The starting design was a 68-residue helical minibinder, sitting with its third helix laid across a β-sheet of the medium/long-chain acyl-CoA thioesterase YigI from Pseudomonadota. All the complexes described here were modeled, so both structures and binding outcomes are predictions rather than measurements.

Target sequence: MSKPASLPLAFEPEFIAGLRQIFEEKIPFNHLLGLKITRLEPAAVAARIDMRPDLVGHFAYNRLHGGVISAGLDAMGGLAVMAAIGAKHMDEAPMDRLHRFAKLGTIDLRIDYLRPGIGSHFELRAEVLRLGSRVATTRMEFLGPQGELMSAGAAAYIVS

Starting binder: SRYEGRFAGNPRALQMYRDMVARDRAEVERFLAQRPDLSPDDREELFDALMDAAEERAAQVTEFYARQ

A model of the two together, with the target as the first chain:
């Protein structure tokens, strides 16, 4: 049961803490990427990655590997779906809602690399376009330090 | 499509948008053909969802290049 969009929904602290722990720490690849959640709302999520040498993907230029961008945006699409599922089941305890993510899996990921990933840090954003009974679809953005669009993505996830 | 109107008066952008959507449609159709495990209802839901995402992506990318 979705709520009217006139006011932002807010998650309770236990759900936020659990989802942050799963996303940032318990998924080893997200931890390796250095993804840190900066916004966690039912309709939109955001995270940050700080630049560091082991993320460089060019032999001559200090720019992000395209795989870091694609993996980061895939993770963000998944997070947006997790947030939307969490919002859909607010009548359940936080732990039960978090357990629903066990069936989440990427089934399609499309990325356009528009600018080189150059900067001291990056913001990643995602939102759900559609949350269906079996499939969710998302859009994602990879932004530079001044908010410049570096890559755009769209994805689909199996959710049940 | 819901996004084609954004590119009215810019024939190159409109063609780019249409090309991106057509390519993604072909790939979605190919992907679904390789999934005989899906029911007809699941196929329809997945096709609709993937094409919604494809149109959103094509519009965003086309808008980016139209502003360059």
């Amino acid at each position: 049961m979705s709520k009217p969009a006139s006011l932002p929904l807010a998650f309770e602290p236990e759900f936020i803490a659990g989802l942050r722990q799963i996303f940032e720490e318990k998924i080893p690849f997200n931890h390796l990427l250095g993804l840190k959640i900066t916004r966690l709302e039912p309709a939109a999520v955001a995270a940050r990655i700080d630049m560091r040498p082991d993320l460089v993907g060019h032999f001559a230029y200090n720019r992000l590997h395209g795989g870091v961008i694609s993996a980061g945006l895939d993770a963000m699409g998944g997070l947006a779906v997790m947030a939307a599922i969490g919002a859909k089941h607010m009548d359940e305890a936080p732990m039960d809602r978090l357990h629903r993510f066990a069936k989440l899996g990427t089934i399609d990921l499309r990325i356009d690399y528009l600018r080189p990933g150059i900067g001291s840090h990056f913001e990643l954003r995602a939102e759900v376009l559609r949350l269906g009974s079996r499939v969710a679809t998302t859009r994602m953005e990879f932004l530079g330090p001044q908010g410049e669009l570096m890559s755009a993505g769209a994805a689909a996830y199996i959710v049940s | 499509s819901r996004y084609e109107g954004r590119f009215a008066g810019n024939p190159r952008a409109l063609q780019m948008y249409r090309d991106m959507v057509a390519r993604d449609r072909a790939e979605v159709e190919r992907f679904l053909a390789q999934r005989p495990d899906l029911s007809p209802d699941d196929r329809e839901e997945l096709f609709d969802a993937l094409m919604d995402a494809a149109e959103e992506r094509a519009a965003q990318v086309t808008e980016f290049y139209a502003r360059q």

Residues numbered above 100 below are the target's, and the rest are the binder's. Helix 3 ran from Asp42 and Glu45, beside the loop holding Arg134, to Phe64 and Tyr65, beside the loop holding Leu114. Along the way Asp52, Glu56 and Arg57 formed salt bridges with Arg130, Arg139 and Asp112, respectively. From helix 2, Asp24 reached Arg110.

The first variant had glutamine in place of both Glu45 and Phe64, and predicted binding deteriorated. Glu45 had hydrogen-bonded to the target backbone at Ser133 and Arg134, while Phe64 had rested against Leu114 and Arg115. The variant could not be placed reliably, so its new contacts are unknown.

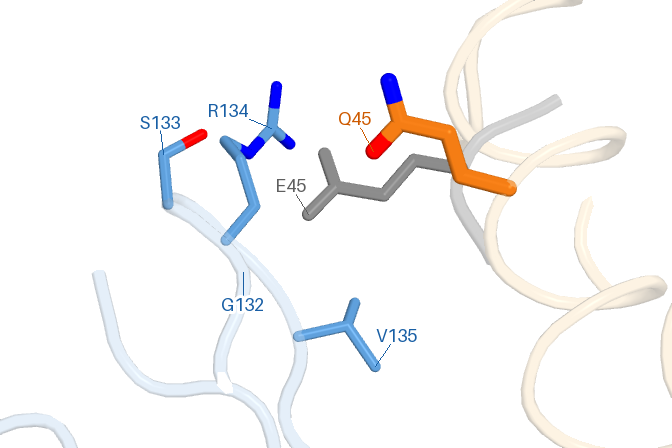
Glutamine in place of Glu45 near Ser133 and Arg134, with the old side chain gray, the new one orange and target residues blue. Here and below, any dashes link polar atoms that lie close in one sampled model; the text follows the consensus of the predictions, so the two can differ.

Valine in place of both Asp48 and Phe64 was harmful to modeled binding. Asp48 had only grazed Arg130, which makes the loss of the Phe64 ring the likelier cause, although no dependable pose emerged to check.

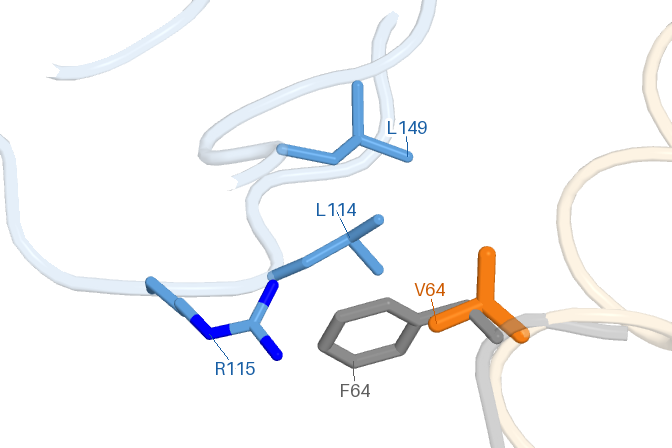
Valine in place of Phe64, with the target's Leu114, Arg115 and Leu149.

Given glutamate in place of Asp48 and proline in place of Asp52, the binder was expected to bind about as well as before. Glu48 still just brushed Arg130, and Pro52 gave up the salt bridge to that arginine. Proline also tends to disrupt helices, so the contacts don't explain the tolerance. The starting design was kept.

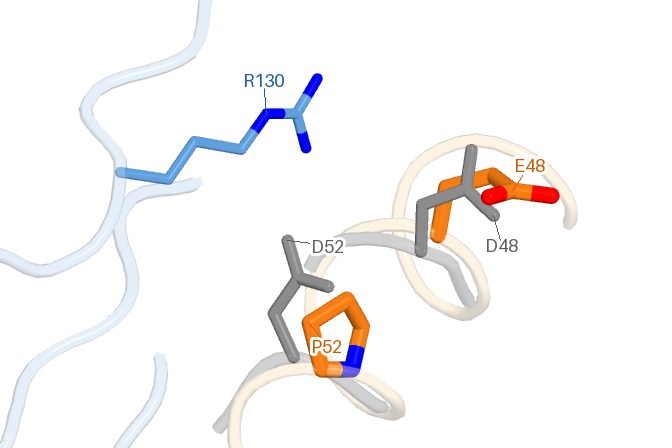
Glutamate in place of Asp48 and proline in place of Asp52, beside the target's Arg130.

Next came arginine in place of Asp42, lysine in place of Glu45 and Glu56, and glutamate in place of Asp48. Predicted binding was diminished, and the pose was uncertain. Asp42 and Glu56 had paired with Arg134 and Arg139, so positive charges there plausibly turned attraction into repulsion.

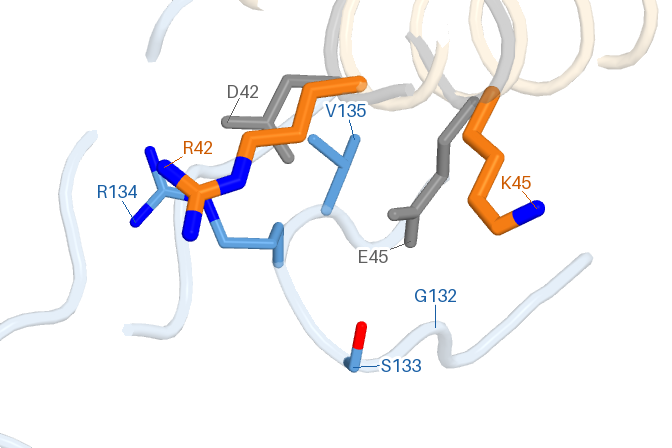
Lysine in place of Glu45 and arginine in place of Asp42 near Ser133 and Arg134, with the variant laid onto the earlier pose.

Glutamine in place of Asp24, with arginine in place of Asp42, made a likely poorer binder. The changes removed the acidic partners of Arg110 and Arg134, and the model settled on no clear arrangement. Either loss could have been responsible.

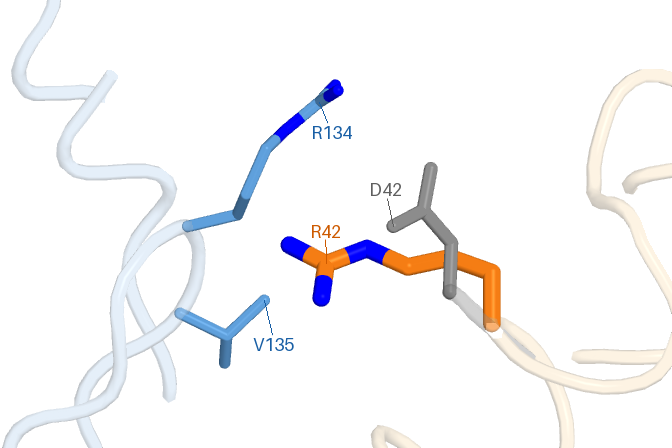
Arginine in place of Asp42, with the target's Arg134 and Val135.

With glutamine in place of Phe64 as the only change, predicted binding deteriorated. This alone was enough to leave the pose in doubt. A polar amide is presumably a poor substitute for a broad nonpolar ring against Leu114 and the hydrocarbon stem of Arg115.

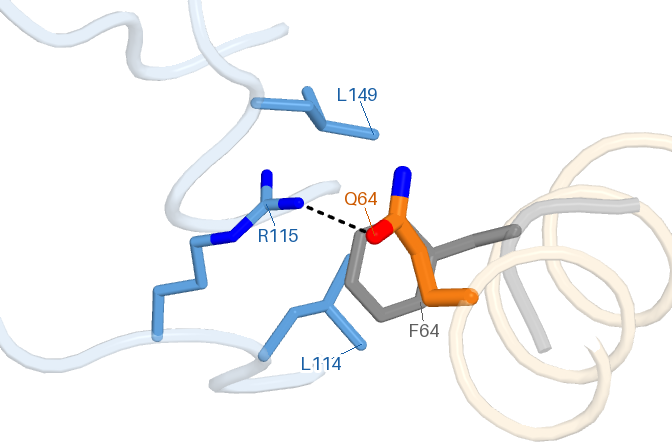
Glutamine in place of Phe64, near the target's Leu114, Arg115 and Leu149.

Methionine in place of Gln60 was beneficial to computed binding. Glutamine had hydrogen-bonded to Glu141 and touched Ala152. Methionine dropped the hydrogen bond, kept Ala152 and also lay against Arg139, while Leu46 lost touch with Ile107. A flexible nonpolar chain seems to suit this patch better than an amide. This became the best design so far.

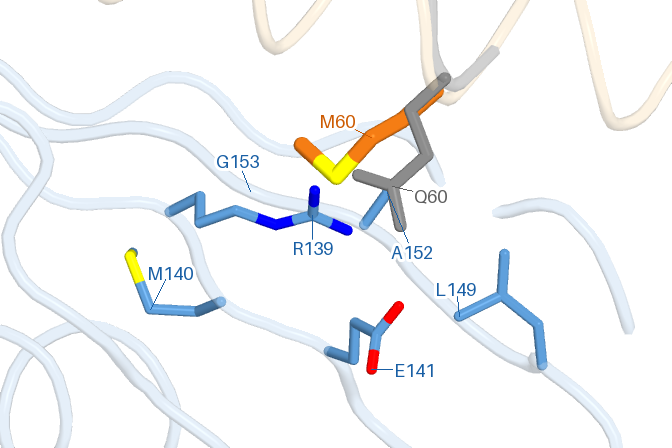
Methionine in place of Gln60, among the target's Arg139, Glu141 and Ala152.

Given glutamine in place of Glu27 and Met60, lysine in place of Leu50 and arginine in place of Glu56, that design was expected to bind far worse. No trustworthy complex resulted. Glu27 had hardly reached Arg110, but the other changes undid the methionine gain, altered the side chain resting on Asp108 and reversed the charge facing Arg139.

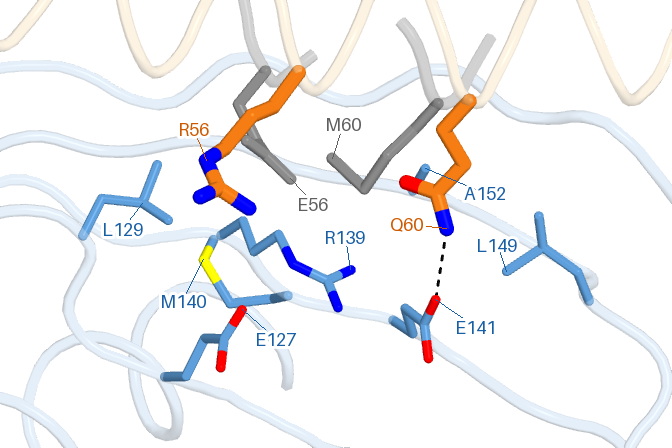
Glutamine in place of Met60 and arginine in place of Glu56, with the target's Leu129, Arg139 and Ala152.

Another variant combined arginine in place of Glu56 with tyrosine in place of Phe64. Predicted binding was greatly diminished, with no reliable placement. Glu56 had lain against Leu129 and paired with Arg139, and every variant with a positive residue there had fared badly. Repulsion is a reasonable inference, but the tyrosine could have contributed too.

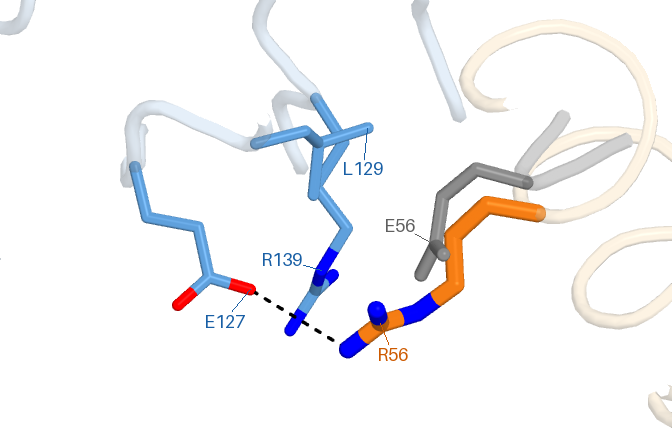
Arginine in place of Glu56, near the target's Glu127, Leu129 and Arg139.

Tyrosine in place of Leu50, with asparagine in place of Tyr65, gave what was likely a much poorer binder. Tyr50 kept the Asp108 contact and added Ala156, and Phe64 picked up Leu149, but Asn65 no longer held against Leu114. Losing aromatic cover on that leucine may have been costly, or the ring at position 50 may have fitted awkwardly.

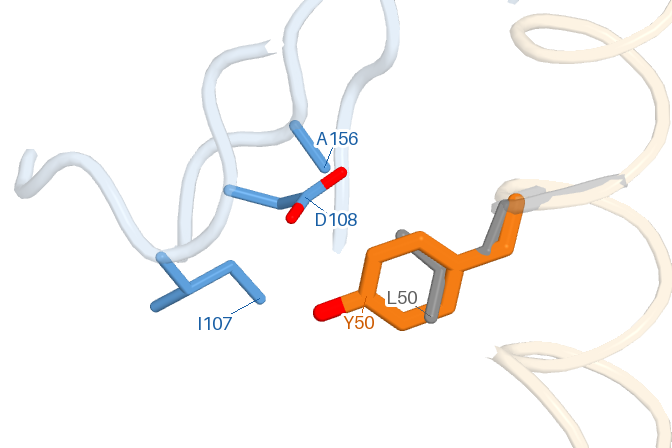
Tyrosine in place of Leu50, with the target's Ile107, Asp108 and Ala156.

With leucine in place of Glu45 and valine in place of Ala53, predicted binding improved greatly. Leu45 exchanged hydrogen bonds to the Ser133–Val135 stretch for nonpolar contact with Arg134 and Val135. Where alanine had touched Thr137, Val53 met Arg110, Ala154, Ala155 and Ala156, and small target side chains like these alanines plausibly leave room for a larger partner.

Nearby, Asp52 gained a hydrogen bond to Thr137 and Arg57 settled against Asp112, while Asp24 lost its bridge to Arg110 and Leu46 left Val135. Both changes were carried forward.

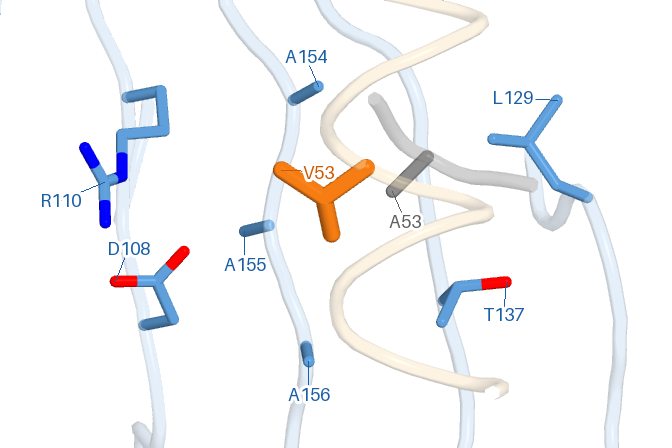
Valine in place of Ala53, facing the target's Arg110, Thr137, Ala154 and Ala156.

Glutamate in place of Gly5, tyrosine in place of Arg6 and Phe31, and aspartate in place of Glu63 were together beneficial to modeled binding. None of these positions had steady target contact before or after, so the interface offers no explanation. An effect on the binder's own fold or overall charge is possible. All four were kept in the new best design so far.

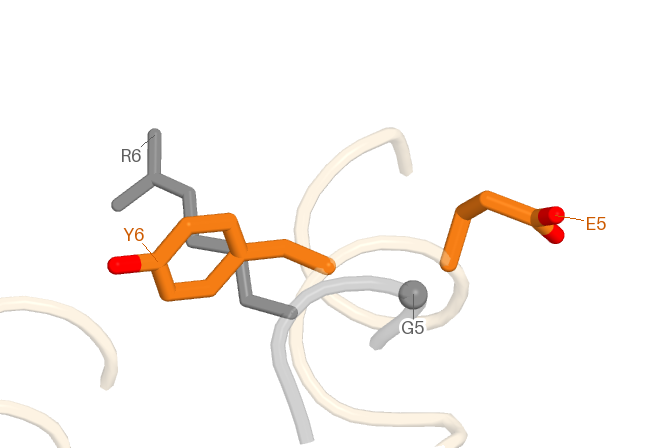
Glutamate in place of Gly5 and tyrosine in place of Arg6, with no target residue close enough to draw.

Given valine in place of Arg57, the binder was expected to bind worse. Arginine had lain along Arg110 and formed a salt bridge with Asp112. Valine kept Arg110 and reached Gly153 and Ala154, but lost the aspartate, and the Arg110 salt bridge passed from Glu27 to Asp24. The added nonpolar contact apparently did not repay the lost charge pair.

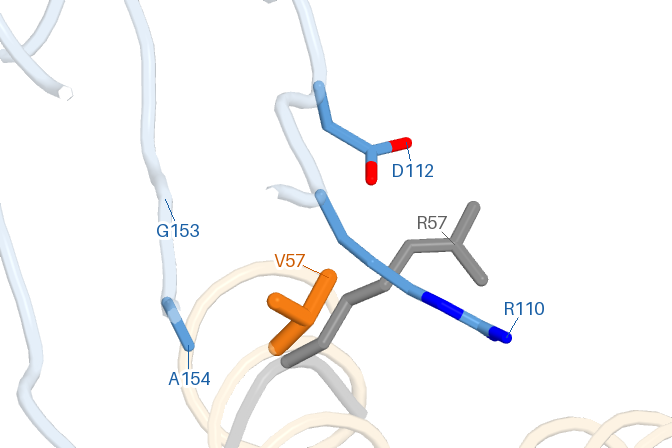
Valine in place of Arg57, with the target's Arg110, Asp112, Gly153 and Ala154.

The next variant carried leucine in place of Asp42, glutamate in place of Leu45, and tyrosine in place of Met60 and Phe64. Predicted binding was sharply diminished. Leu42 touched Arg134 without a salt bridge, and Glu45 recovered its hydrogen bonds. Tyr60 left Arg139 and hydrogen-bonded to Asp112 and the Ala152 backbone, while Tyr64 kept Leu114 but lost Arg115. No single change can be blamed, but extra hydrogen bonds did not rescue the combination.

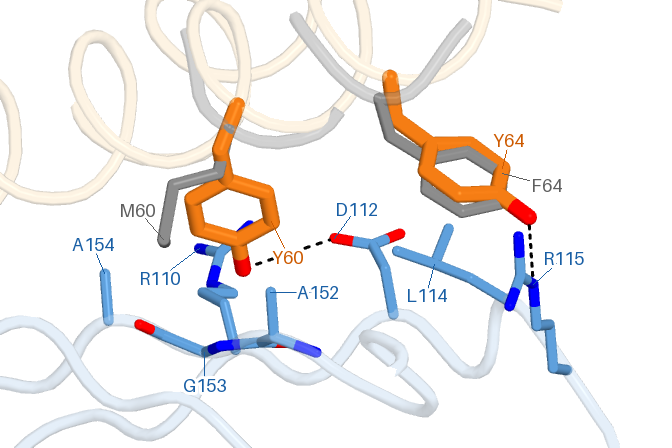
Tyrosine in place of Met60 and Phe64, near the target's Asp112, Leu114, Arg115 and Ala152.

Leucine in place of Glu27, with serine in place of Asp52, made a likely far poorer binder. Leu27 lost the salt bridge to Arg110, and Ser52 kept the Thr137 hydrogen bond but lost the bridge to Arg130. Since an earlier variant had tolerated losing Asp52, Glu27 may have mattered more, though the interface had shifted since then.

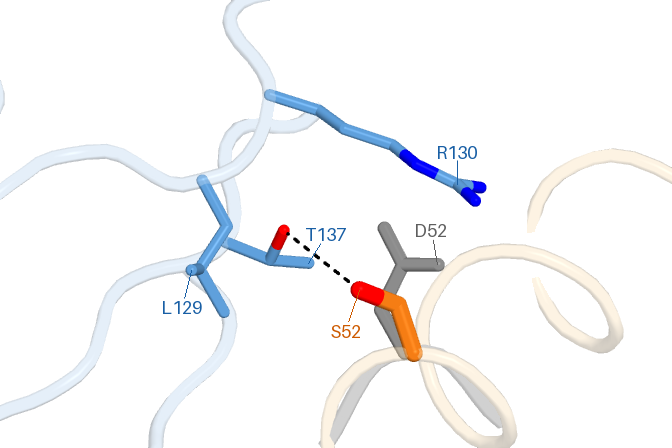
Serine in place of Asp52, beside the target's Leu129, Arg130 and Thr137.

With valine in place of Ala49, predicted binding deteriorated. Alanine had only skimmed Val135, Thr137 and Ala156, whereas valine pressed against Val135. That extra contact does not itself explain a loss. Perhaps the gap was too tight, or the branched side chain suited this part of the helix less well.

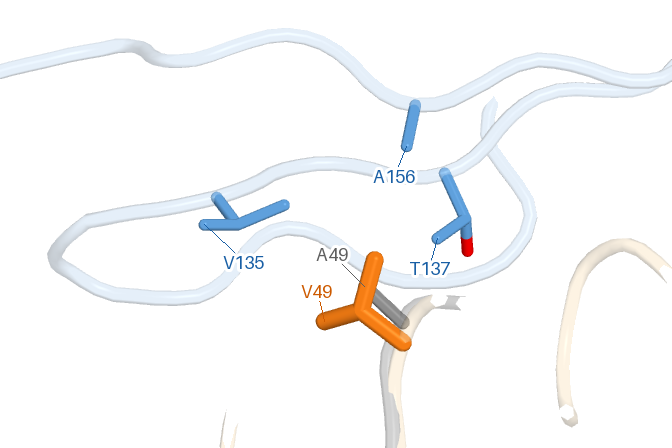
Valine in place of Ala49, with the target's Val135, Thr137 and Ala156.

Glutamate in place of Leu45, on its own, was harmful to computed binding. It still touched Arg134 and Val135 and restored the hydrogen bonds along the Ser133–Val135 stretch. Those bonds may not cover the cost of stripping water from a carboxylate. This supports a contribution from leucine in the earlier paired gain, while Val53 was never tested alone.

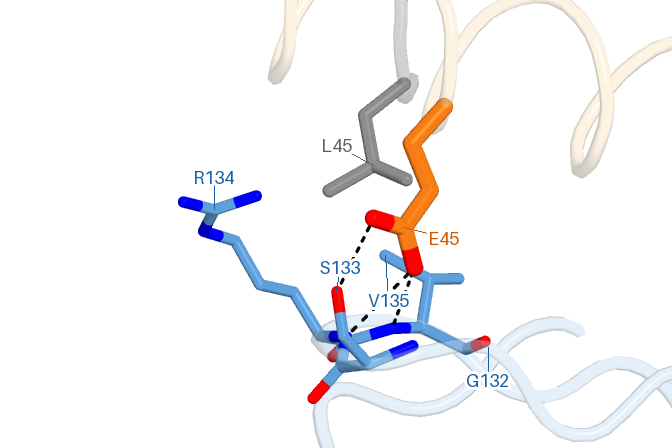
Glutamate in place of Leu45, beside the target's Ser133, Arg134 and Val135.

Given phenylalanine in place of Tyr3, glutamate in place of Arg57, alanine in place of Val61 and glycine in place of Phe64, the binder was expected to bind far worse. Its position could not be established. Tyr3 had only a marginal contact with Arg139, so the likelier causes were the acid now facing Asp112, the smaller side chain where Val61 had touched that aspartate, and the missing Phe64 ring.

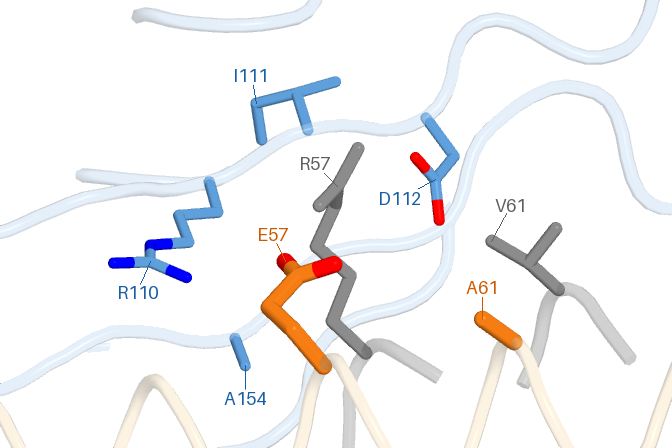
Glutamate in place of Arg57 and alanine in place of Val61, near the target's Arg110 and Asp112.

The best design overall therefore carried Glu5, Tyr6, Tyr31, Leu45, Val53, Met60 and Asp63. It was predicted to bind far better than the start, with a confidently modeled interface.

Final binder: SRYEEYFAGNPRALQMYRDMVARDRAEVERYLAQRPDLSPDDRELLFDALMDVAEERAAMVTDFYARQ

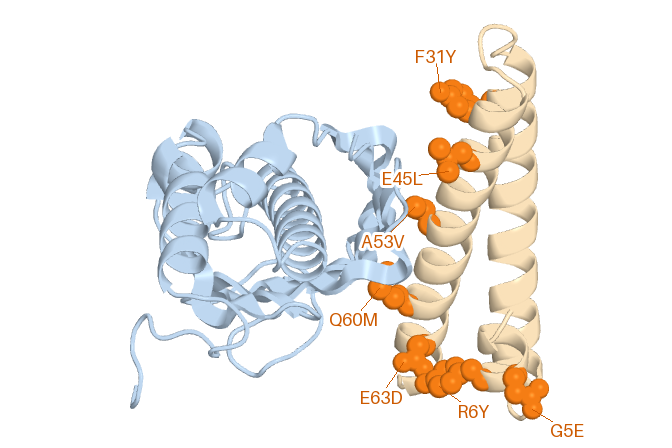
The final complex, with the target pale blue, the binder pale orange and side chains that differ from the start shown as orange spheres.

Against this target, the predictions favor a helix that lays nonpolar side chains across the sheet and its flanking loops. Single changes support leucine at position 45 against Arg134 and Val135, methionine at 60 against Arg139 and Ala152, and phenylalanine at 64 against Leu114 and Arg115. They also favor a small alanine at 49 and an arginine at 57 to pair with Asp112. Val53 over the target's alanines, Leu50 against Asp108, Val61 against Asp112 and Tyr65 belong to the favored design too, but were only changed in combinations.

Around these, the predictions favor acids facing the target's arginines: Glu27 for Arg110, Asp42 for Arg134, Glu56 for Arg139 and, less certainly, Asp52 for Arg130. They argue against positive charges at 42 or 56, against shrinking Phe64 or making it polar, and against trading the nonpolar contacts at 45 and 60 for hydrogen bonds.